Editing a minibinder against a HipA N-terminal subdomain 1 domain-containing protein from Verrucomicrobiota

Target sequence: MKKALIYQQGSLAGILEQTEGGTYQFTYTEGYHGEPVSLTMSTEKKMYHFDHFPSFLEGLLPEGERLEAFLKLCKIDRNDYFTQLLTLGEDLVGSLEVYPNYSVNRSNS

Starting binder: DDETEKLLEKMKAVAQMLKDAGDEKNYKAAEELIKDFEEIMNDESLSEQERHQKLYQMHKTMSRENKVVLSYLIKELQQ

Predicted structure:
């Protein structure tokens, strides 16, 4: 799983993709007119690149004993922010929600 | 179809792991999740938009146990 769907206030805002090199790319979906996903990420610029897990998402993840209990329960590495994001995406602080982008095989001619 | 079948196979592997571990509560949650997912993914009457909406709603109604199962599935999908 290399892609996450990012919802802002219940509307699909964009897609976060993890690359093989451990970098990230966020792309606003075409036609998105809602609030930006971060105060520093205007919707006028469609694509953002991050050398590391994006700090605006890292700051939304749970912390402390709640996070530690969840990581132990699910055997997730504390440094695997992307897996944490995909599994905790509806419990983030604020108005963003994150869901896995399930690959759906569509027989499409 | 092929990707759906691969996804369901991984979900069933997670369920089997939970059953083998004696984790009855999460095993039953895995069976529920597989059933719900299979119904959504195999319903040929749904448009792509309708399918995405049903998947979104499935996520919104997940129990704590379903979320644990999902975390195992996500780890399997990232290998």
């Amino acid at each position: 799983m290399k892609k996450a769907l990012i919802y802002q206030q219940g509307s699909l805002a964009g897609i976060l993709e993890q690359t093989e090199g451990g970098t990230y790319q966020f792309t606003y979906t075409e036609g998105y007119h809602g609030e930006p996903v971060s105060l520093t990420m205007s919707t006028e610029k469609k694509m953002y690149h991050f050398d590391h897990f994006p700090s605006f998402l890292e700051g939304l993840l749970p912390e402390g004993e709640r996070l530690e209990a969840f990581l132990k329960l699910c055997k997730i590495d504390r440094n695997d922010y992307f897996t944490q994001l995909l599994t905790l995406g509806e419990d983030l602080v604020g108005s963003l929600e994150v869901y896995p982008n399930y690959s759906v095989n569509r027989s499409n001619s | 179809d092929d990707e759906t079948e691969k996804l369901l196979e991984k979900m069933k592997a997670v369920a089997q792991m939970l059953k083998d571990a004696g984790d009855e509560k999460n095993y039953k949650a895995a069976e529920e999740l597989i059933k719900d997912f299979e119904e959504i993914m195999n319903d040929e009457s749904l448009s792509e938009q309708e399918r995405h909406q049903k998947l979104y709603q499935m996520h919104k109604t997940m129990s704590r146990e379903n979320k644990v199962v999902l975390s195992y599935l996500i780890k399997e999908l990232q290998q």

All structures and binding outcomes here were predicted computationally, and none was measured in an assay.

1. The binder with glutamate 3 to histidine and methionine 62 to phenylalanine was a stronger predicted hit than the starting baseline. In the binder's first helix, Glu3 had only grazed target Ser103 and Asn105, whereas His3 rested against target Val104. Position 62 made no lasting contact either way, but binder Met11, Leu55 and Met58 gathered around target Tyr102. Better burial of that ring may have helped, though neither edit was isolated. Both were carried forward.

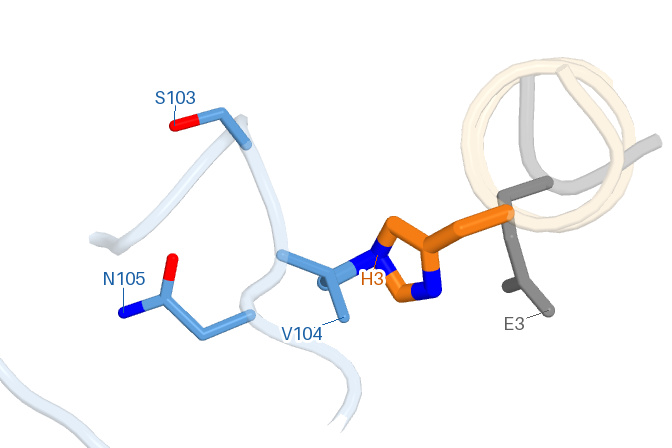
Glutamate 3 to histidine near target Ser103, Val104 and Asn105, with the old side chain gray, the new one orange and target residues blue. The close-ups each come from a single predicted structure, whose polar contacts are dashed; the text counts only contacts that most of the models share.

2. There was reason to expect that histidine 59 to serine with lysine 75 to arginine made binding far weaker. The variant could not be placed reliably. His59, in the binder's third helix, had touched target Tyr99, Pro100 and Tyr102 and hydrogen-bonded to Tyr102, a span probably beyond serine. Binder Lys75, in the fourth helix, had bonded to the backbone of target Cys74 and Lys75. The baseline stayed.

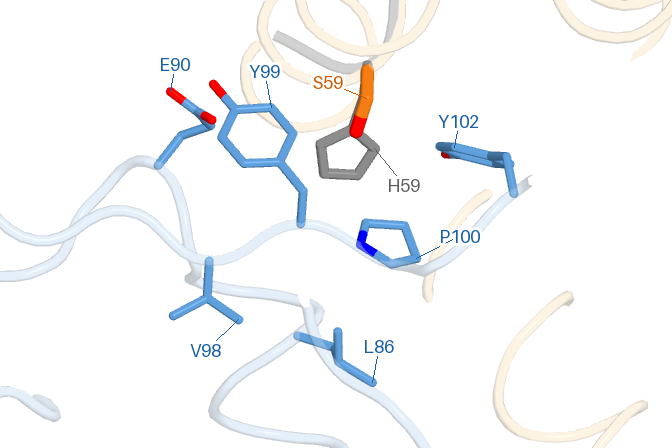
Histidine 59 to serine, overlaid on the earlier pose, near target Tyr99, Pro100 and Tyr102.

3. The variant with isoleucine 74 to glutamate and lysine 75 to arginine was predicted to bind far worse, and was dropped. No dependable pose emerged. Binder Ile74 had sat against target Thr83, Leu86 and Pro100, a largely nonpolar patch where burying a charge would likely be costly. Arginine might also have disturbed the neighbouring backbone bonds.

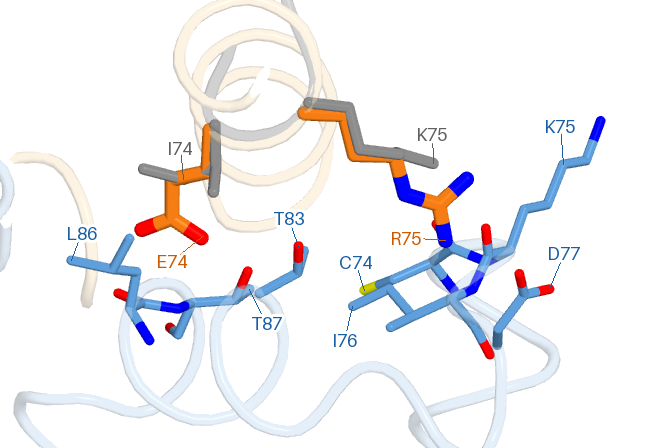
Isoleucine 74 to glutamate and lysine 75 to arginine, overlaid on the earlier pose, near target Cys74, Lys75, Thr83 and Leu86.

4. Carrying lysine 60 to tyrosine and serine 63 to glutamine, the binder was expected to attach far less firmly. Its placement was uncertain. Binder Lys60 had lain along target Glu90 and Tyr99 and formed a salt bridge with Glu97, which tyrosine cannot make. Binder Ser63 had only brushed target Glu90, and glutamine may have needed more room. The baseline stood.

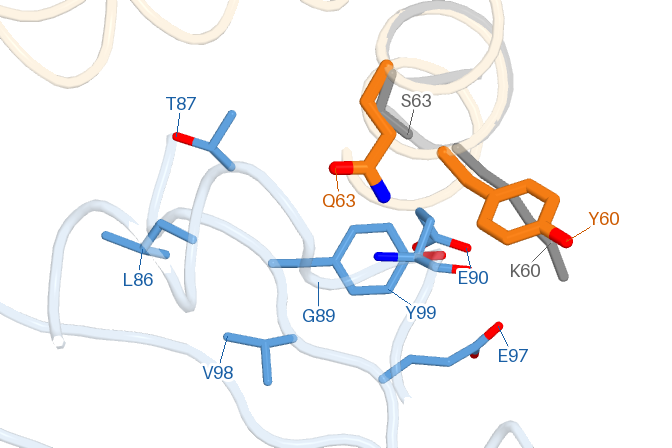
Lysine 60 to tyrosine and serine 63 to glutamine, overlaid on the earlier pose, near target Glu90, Glu97 and Tyr99.

5. Evaluated leucine 55 to tryptophan with lysine 67 to asparagine. Computed binding was far weaker than the baseline's, with no trustworthy pose. Tryptophan may have been too bulky where binder Leu55 met target Tyr102, and asparagine lacked the charge with which binder Lys67 had paired with target Asp91. Neither edit was kept.

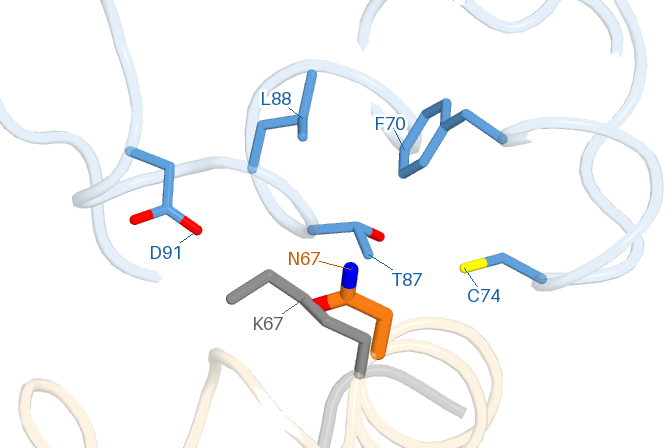
Lysine 67 to asparagine near target Leu88 and Asp91.

6. The predicted consequence of lysine 60 to arginine with valine 68 to glutamine was greatly weakened binding. The complex was poorly defined. Arginine preserved the charge facing target Glu97 but changed its shape, while glutamine put a polar group where binder Val68 had touched target Leu73. Either could have mattered, and both were discarded.

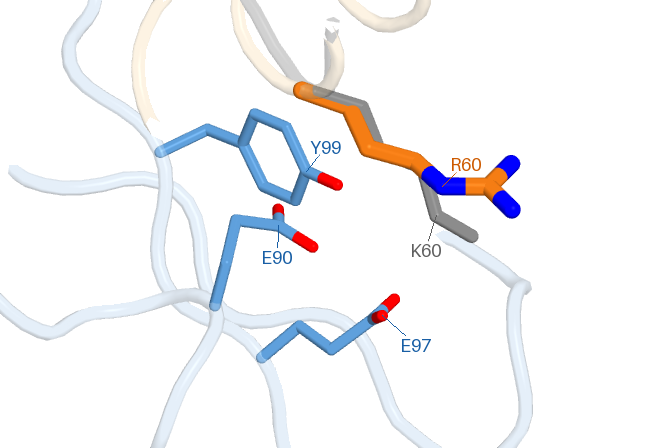
Lysine 60 to arginine, overlaid on the earlier pose, near target Glu90, Glu97 and Tyr99.

7. The binder with lysine 67 to glutamine and lysine 75 to tyrosine was a far weaker predicted hit than the baseline, which remained. It had no reliable placement. The binder's fourth helix gave up the amines that had engaged target Asp91 and the backbone of target Cys74 and Lys75, plausibly loosening its hold.

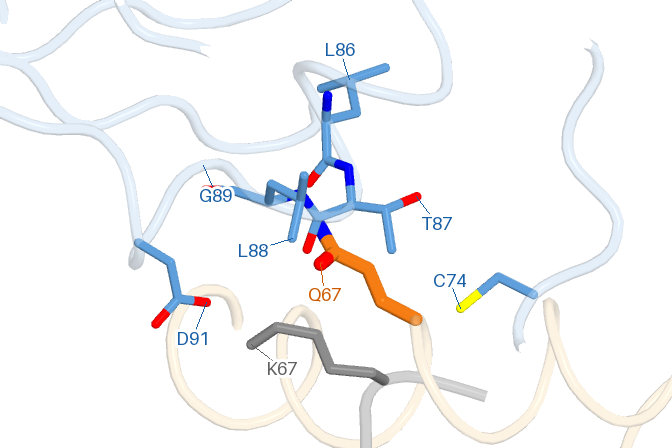
Lysine 67 to glutamine, overlaid on the earlier pose, near target Cys74, Leu88 and Asp91.

8. There was reason to expect that isoleucine 74 to threonine with glutamine 78 to tryptophan made binding weaker. Binder Thr74 kept target Thr83 and Leu86 but lost Pro100. Binder Gln78 had hydrogen-bonded to target Lys2 and Thr83; Trp78 instead lay against target Leu86, Pro100 and Tyr102 and bonded to the Asn101 backbone. These gains apparently did not repay the losses, and the baseline stayed.

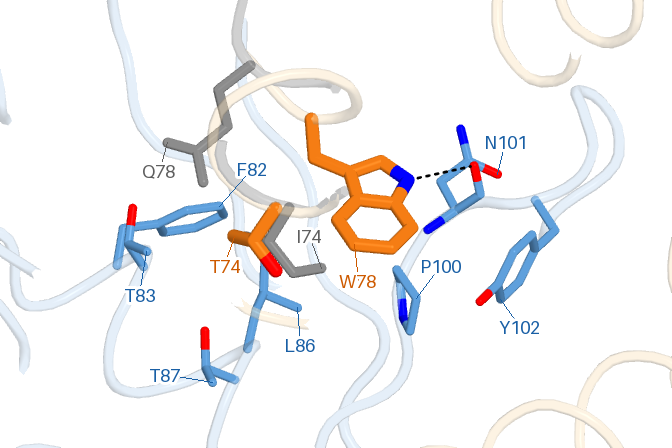
Glutamine 78 to tryptophan and isoleucine 74 to threonine near target Thr83, Leu86, Pro100 and Tyr102.

9. The variant with lysine 60 to arginine and isoleucine 74 to leucine was predicted to bind worse, and was set aside. Its pose was uncertain, although both edits were conservative. Shape may therefore have mattered beside target Glu97 or at the target's Thr83, Leu86 and Pro100 patch, since leucine branches farther from the backbone than isoleucine.

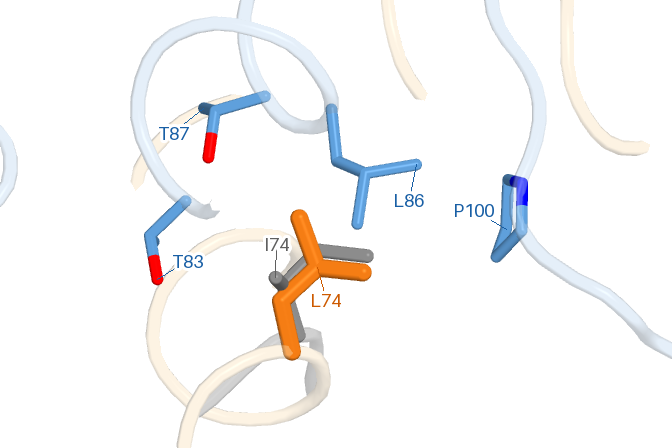
Isoleucine 74 to leucine near target Thr83, Leu86 and Pro100.

10. Carrying serine 63 to tyrosine and lysine 67 to alanine, the binder was expected to attach far less firmly. No convincing arrangement was found. Alanine could not replace the salt bridge to target Asp91, and a ring at binder position 63 may have crowded the target loop around Glu90. The baseline held.

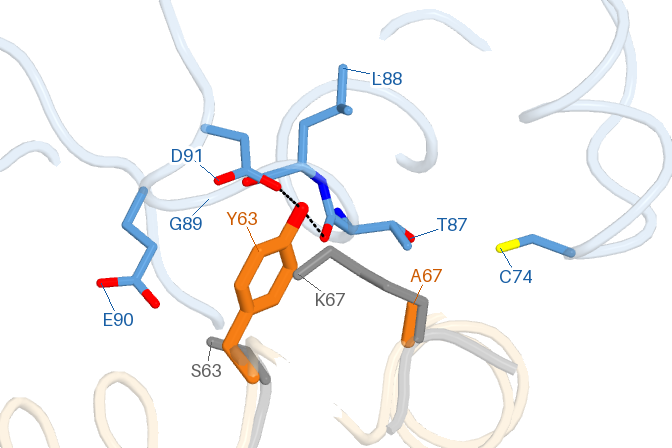
Serine 63 to tyrosine and lysine 67 to alanine near target Gly89, Glu90 and Asp91.

11. Evaluated phenylalanine 37 to leucine with isoleucine 74 to leucine. This design was predicted to bind far more weakly than the baseline and could not be positioned reliably. Phe37, in the binder's second helix, had touched target Tyr102. Losing that ring contact may have compounded a poorer fit against target Leu86 and Pro100. Both edits were dropped.

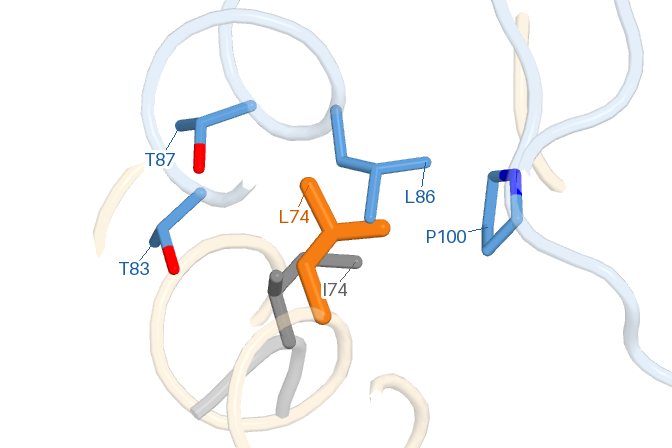
Isoleucine 74 to leucine, overlaid on the earlier pose, near target Thr83, Leu86 and Pro100.

12. The predicted consequence of tyrosine 56 to arginine with serine 71 to proline was strengthened binding. Binder Arg56 retained the contacts with target Tyr7 and Tyr99, reached Gly10, hydrogen-bonded to Tyr99 and turned a hydrogen bond with Glu97 into a salt bridge. Binder Pro71 gave up serine's bond to the target Cys74 backbone but stayed against Cys74 and Ile76 and added Thr87. Arginine's long, charged side chain seemed suited to this aromatic and acidic surface, though credit could not be divided. This became the baseline.

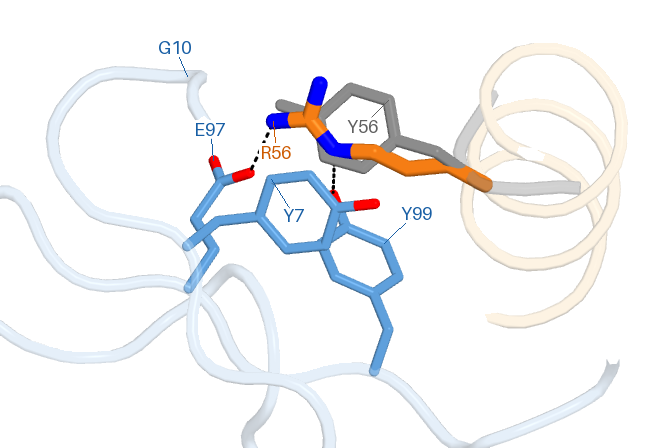
Tyrosine 56 to arginine near target Tyr7, Gly10, Glu97 and Tyr99.

13. The binder with arginine 56 to phenylalanine and lysine 75 to tyrosine was a far weaker predicted hit than the baseline, and was discarded. Its pose was unresolved. Unlike arginine or the original tyrosine, phenylalanine offered no hydrogen bond to target Glu97 or Tyr99. Binder Lys75 had bonded to the target Lys75 backbone and touched target Ile76 and Thr83, a fit that a rigid ring might not reproduce.

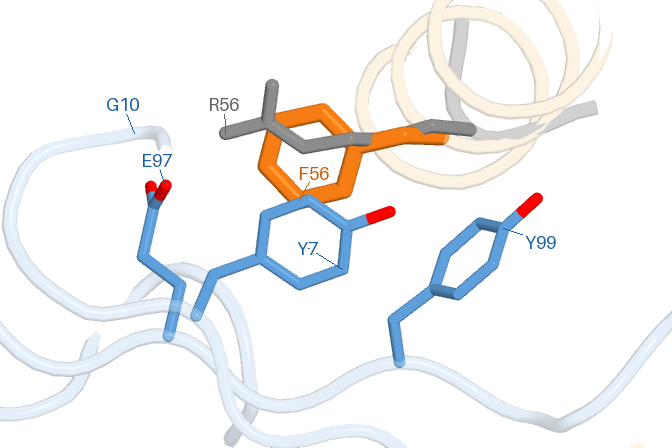
Arginine 56 to phenylalanine near target Tyr7, Glu97 and Tyr99.

14. There was reason to expect that leucine 55 to alanine with lysine 60 to glutamine made binding far weaker. Binder Leu55 had covered target Tyr102 and Ser103, whereas Ala55 merely skimmed Tyr102. Binder Gln60 traded lysine's contact with target Glu90 for a hydrogen bond to Tyr99, and binder His3 lost target Asn101, Ser103 and Val104. The grip on this loop appeared to loosen, and the baseline stayed.

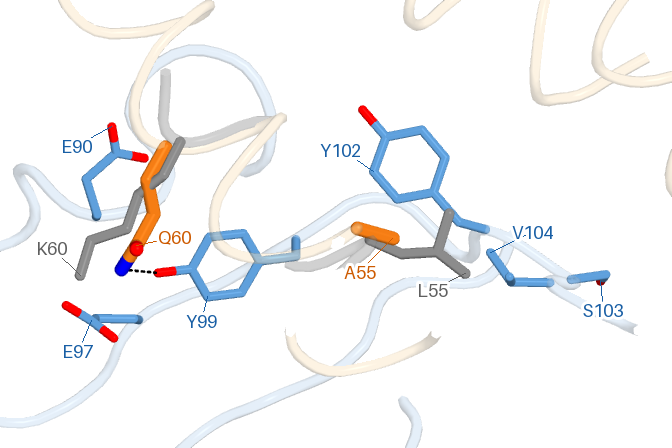
Lysine 60 to glutamine and leucine 55 to alanine near target Glu90, Tyr99 and Tyr102.

15. The variant with proline 71 to alanine and glutamine 78 to methionine was predicted to bind far better. Binder Ala71 touched only target Cys74, but removing proline may have relieved helix strain. Binder Met78 met the same target Lys2, Phe82 and Leu86 as glutamine, with a greasier side chain that probably suited them. Binder His59 gained a bond to the target Leu86 backbone, while binder Arg56 exchanged its bonds to target Glu97 and Tyr99 for one to Tyr7. Both edits entered the baseline.

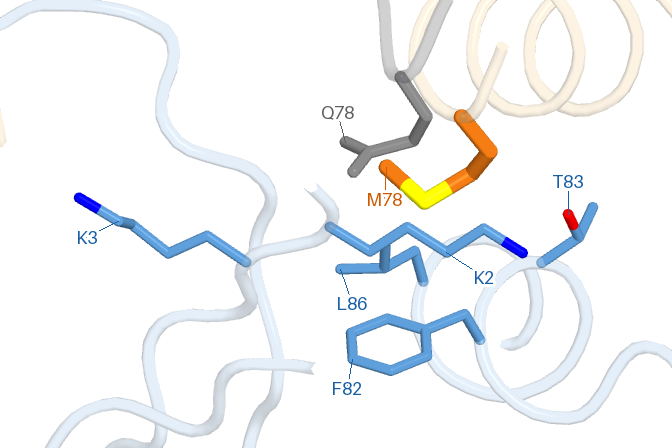
Glutamine 78 to methionine near target Lys2, Phe82 and Leu86.

16. Carrying aspartate 1 to glutamate and leucine 7 to valine, the binder was expected to attach less firmly. Binder Glu1 grazed target Val104, where aspartate had made no lasting contact. Binder Val7 still touched target Tyr102, perhaps less snugly than leucine. Binder Arg56 and Lys60 regained salt bridges to target Glu97, but the new bonds to target Tyr7 and Leu86 disappeared. The baseline stood.

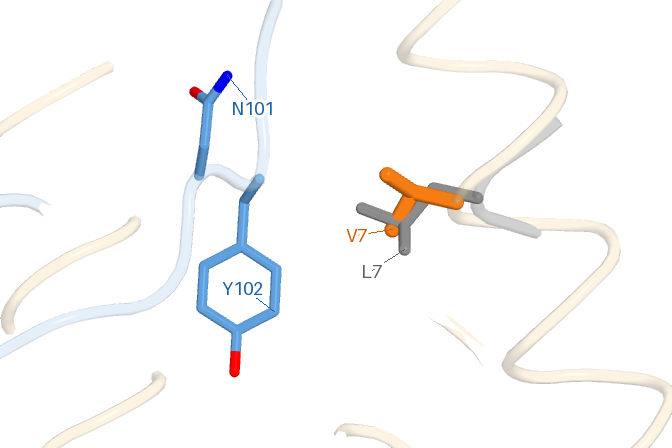
Leucine 7 to valine near target Asn101 and Tyr102.

17. Evaluated leucine 55 to phenylalanine with leucine 73 to methionine. Modelled binding was far weaker than the baseline's. Binder Phe55 still met target Tyr102, while Met73 lost leucine's faint contact with it. Binder Leu7 also left Tyr102, and binder His3 lost target Asn101 and Ser103, suggesting that the larger ring displaced the first helix. Neither edit was kept.

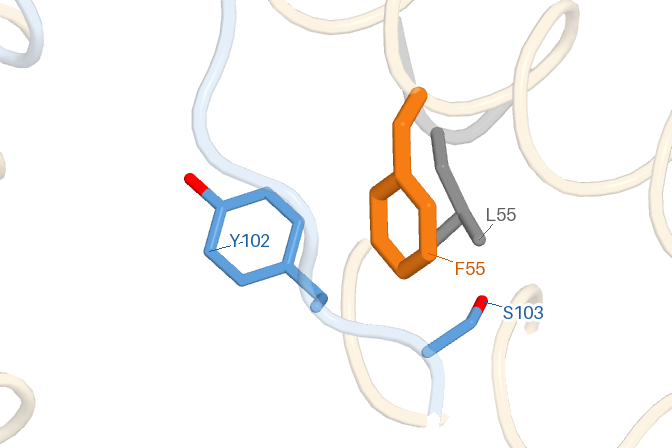
Leucine 55 to phenylalanine near target Tyr102 and Ser103.

Design 15 was the best overall, with a confidently modelled interface and far stronger predicted binding than the start. It carried His3, Arg56, Phe62, Ala71 and Met78.

Final binder: DDHTEKLLEKMKAVAQMLKDAGDEKNYKAAEELIKDFEEIMNDESLSEQERHQKLRQMHKTFSRENKVVLAYLIKELMQ

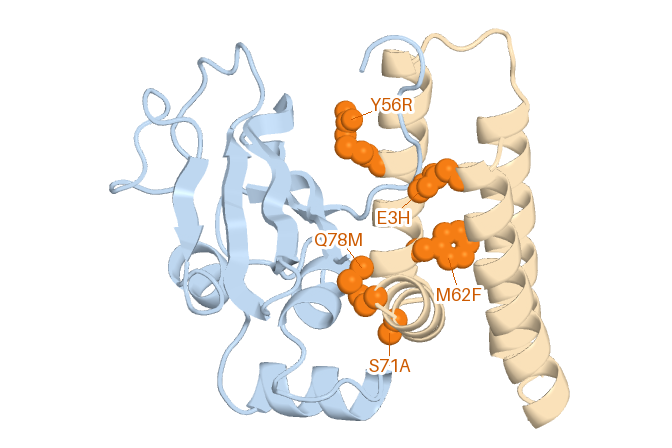
The final complex, with the target pale blue, the binder pale orange and side chains differing from the start as orange spheres.

Because edits came in pairs, the preferences at single positions are inferences. The predictions favored enclosing target Tyr102 with binder Leu7, Phe37, Leu55, Met58 and a hydrogen-bonding His59, with binder His3 along the same loop. They favored nonpolar Ile74 and Met78 against target Leu86 and its neighbours, Val68 against target Leu73, and a small, helix-friendly Ala71 against target Cys74.

Among polar positions, they favored binder Arg56 and Lys60 by target Tyr99, a small Ser63 bonding to the target backbone from Thr87 to Gly89, and Arg64 and Lys67 pairing with target Glu90 and Asp91. Binder Lys75 served the backbone of target Cys74 and Lys75. Salt bridges to target Glu97 appeared dispensable. The predictions argued against resizing binder Leu55, enlarging Ser63, or replacing Ile74 or the lysines at 60, 67 and 75, even with similar side chains.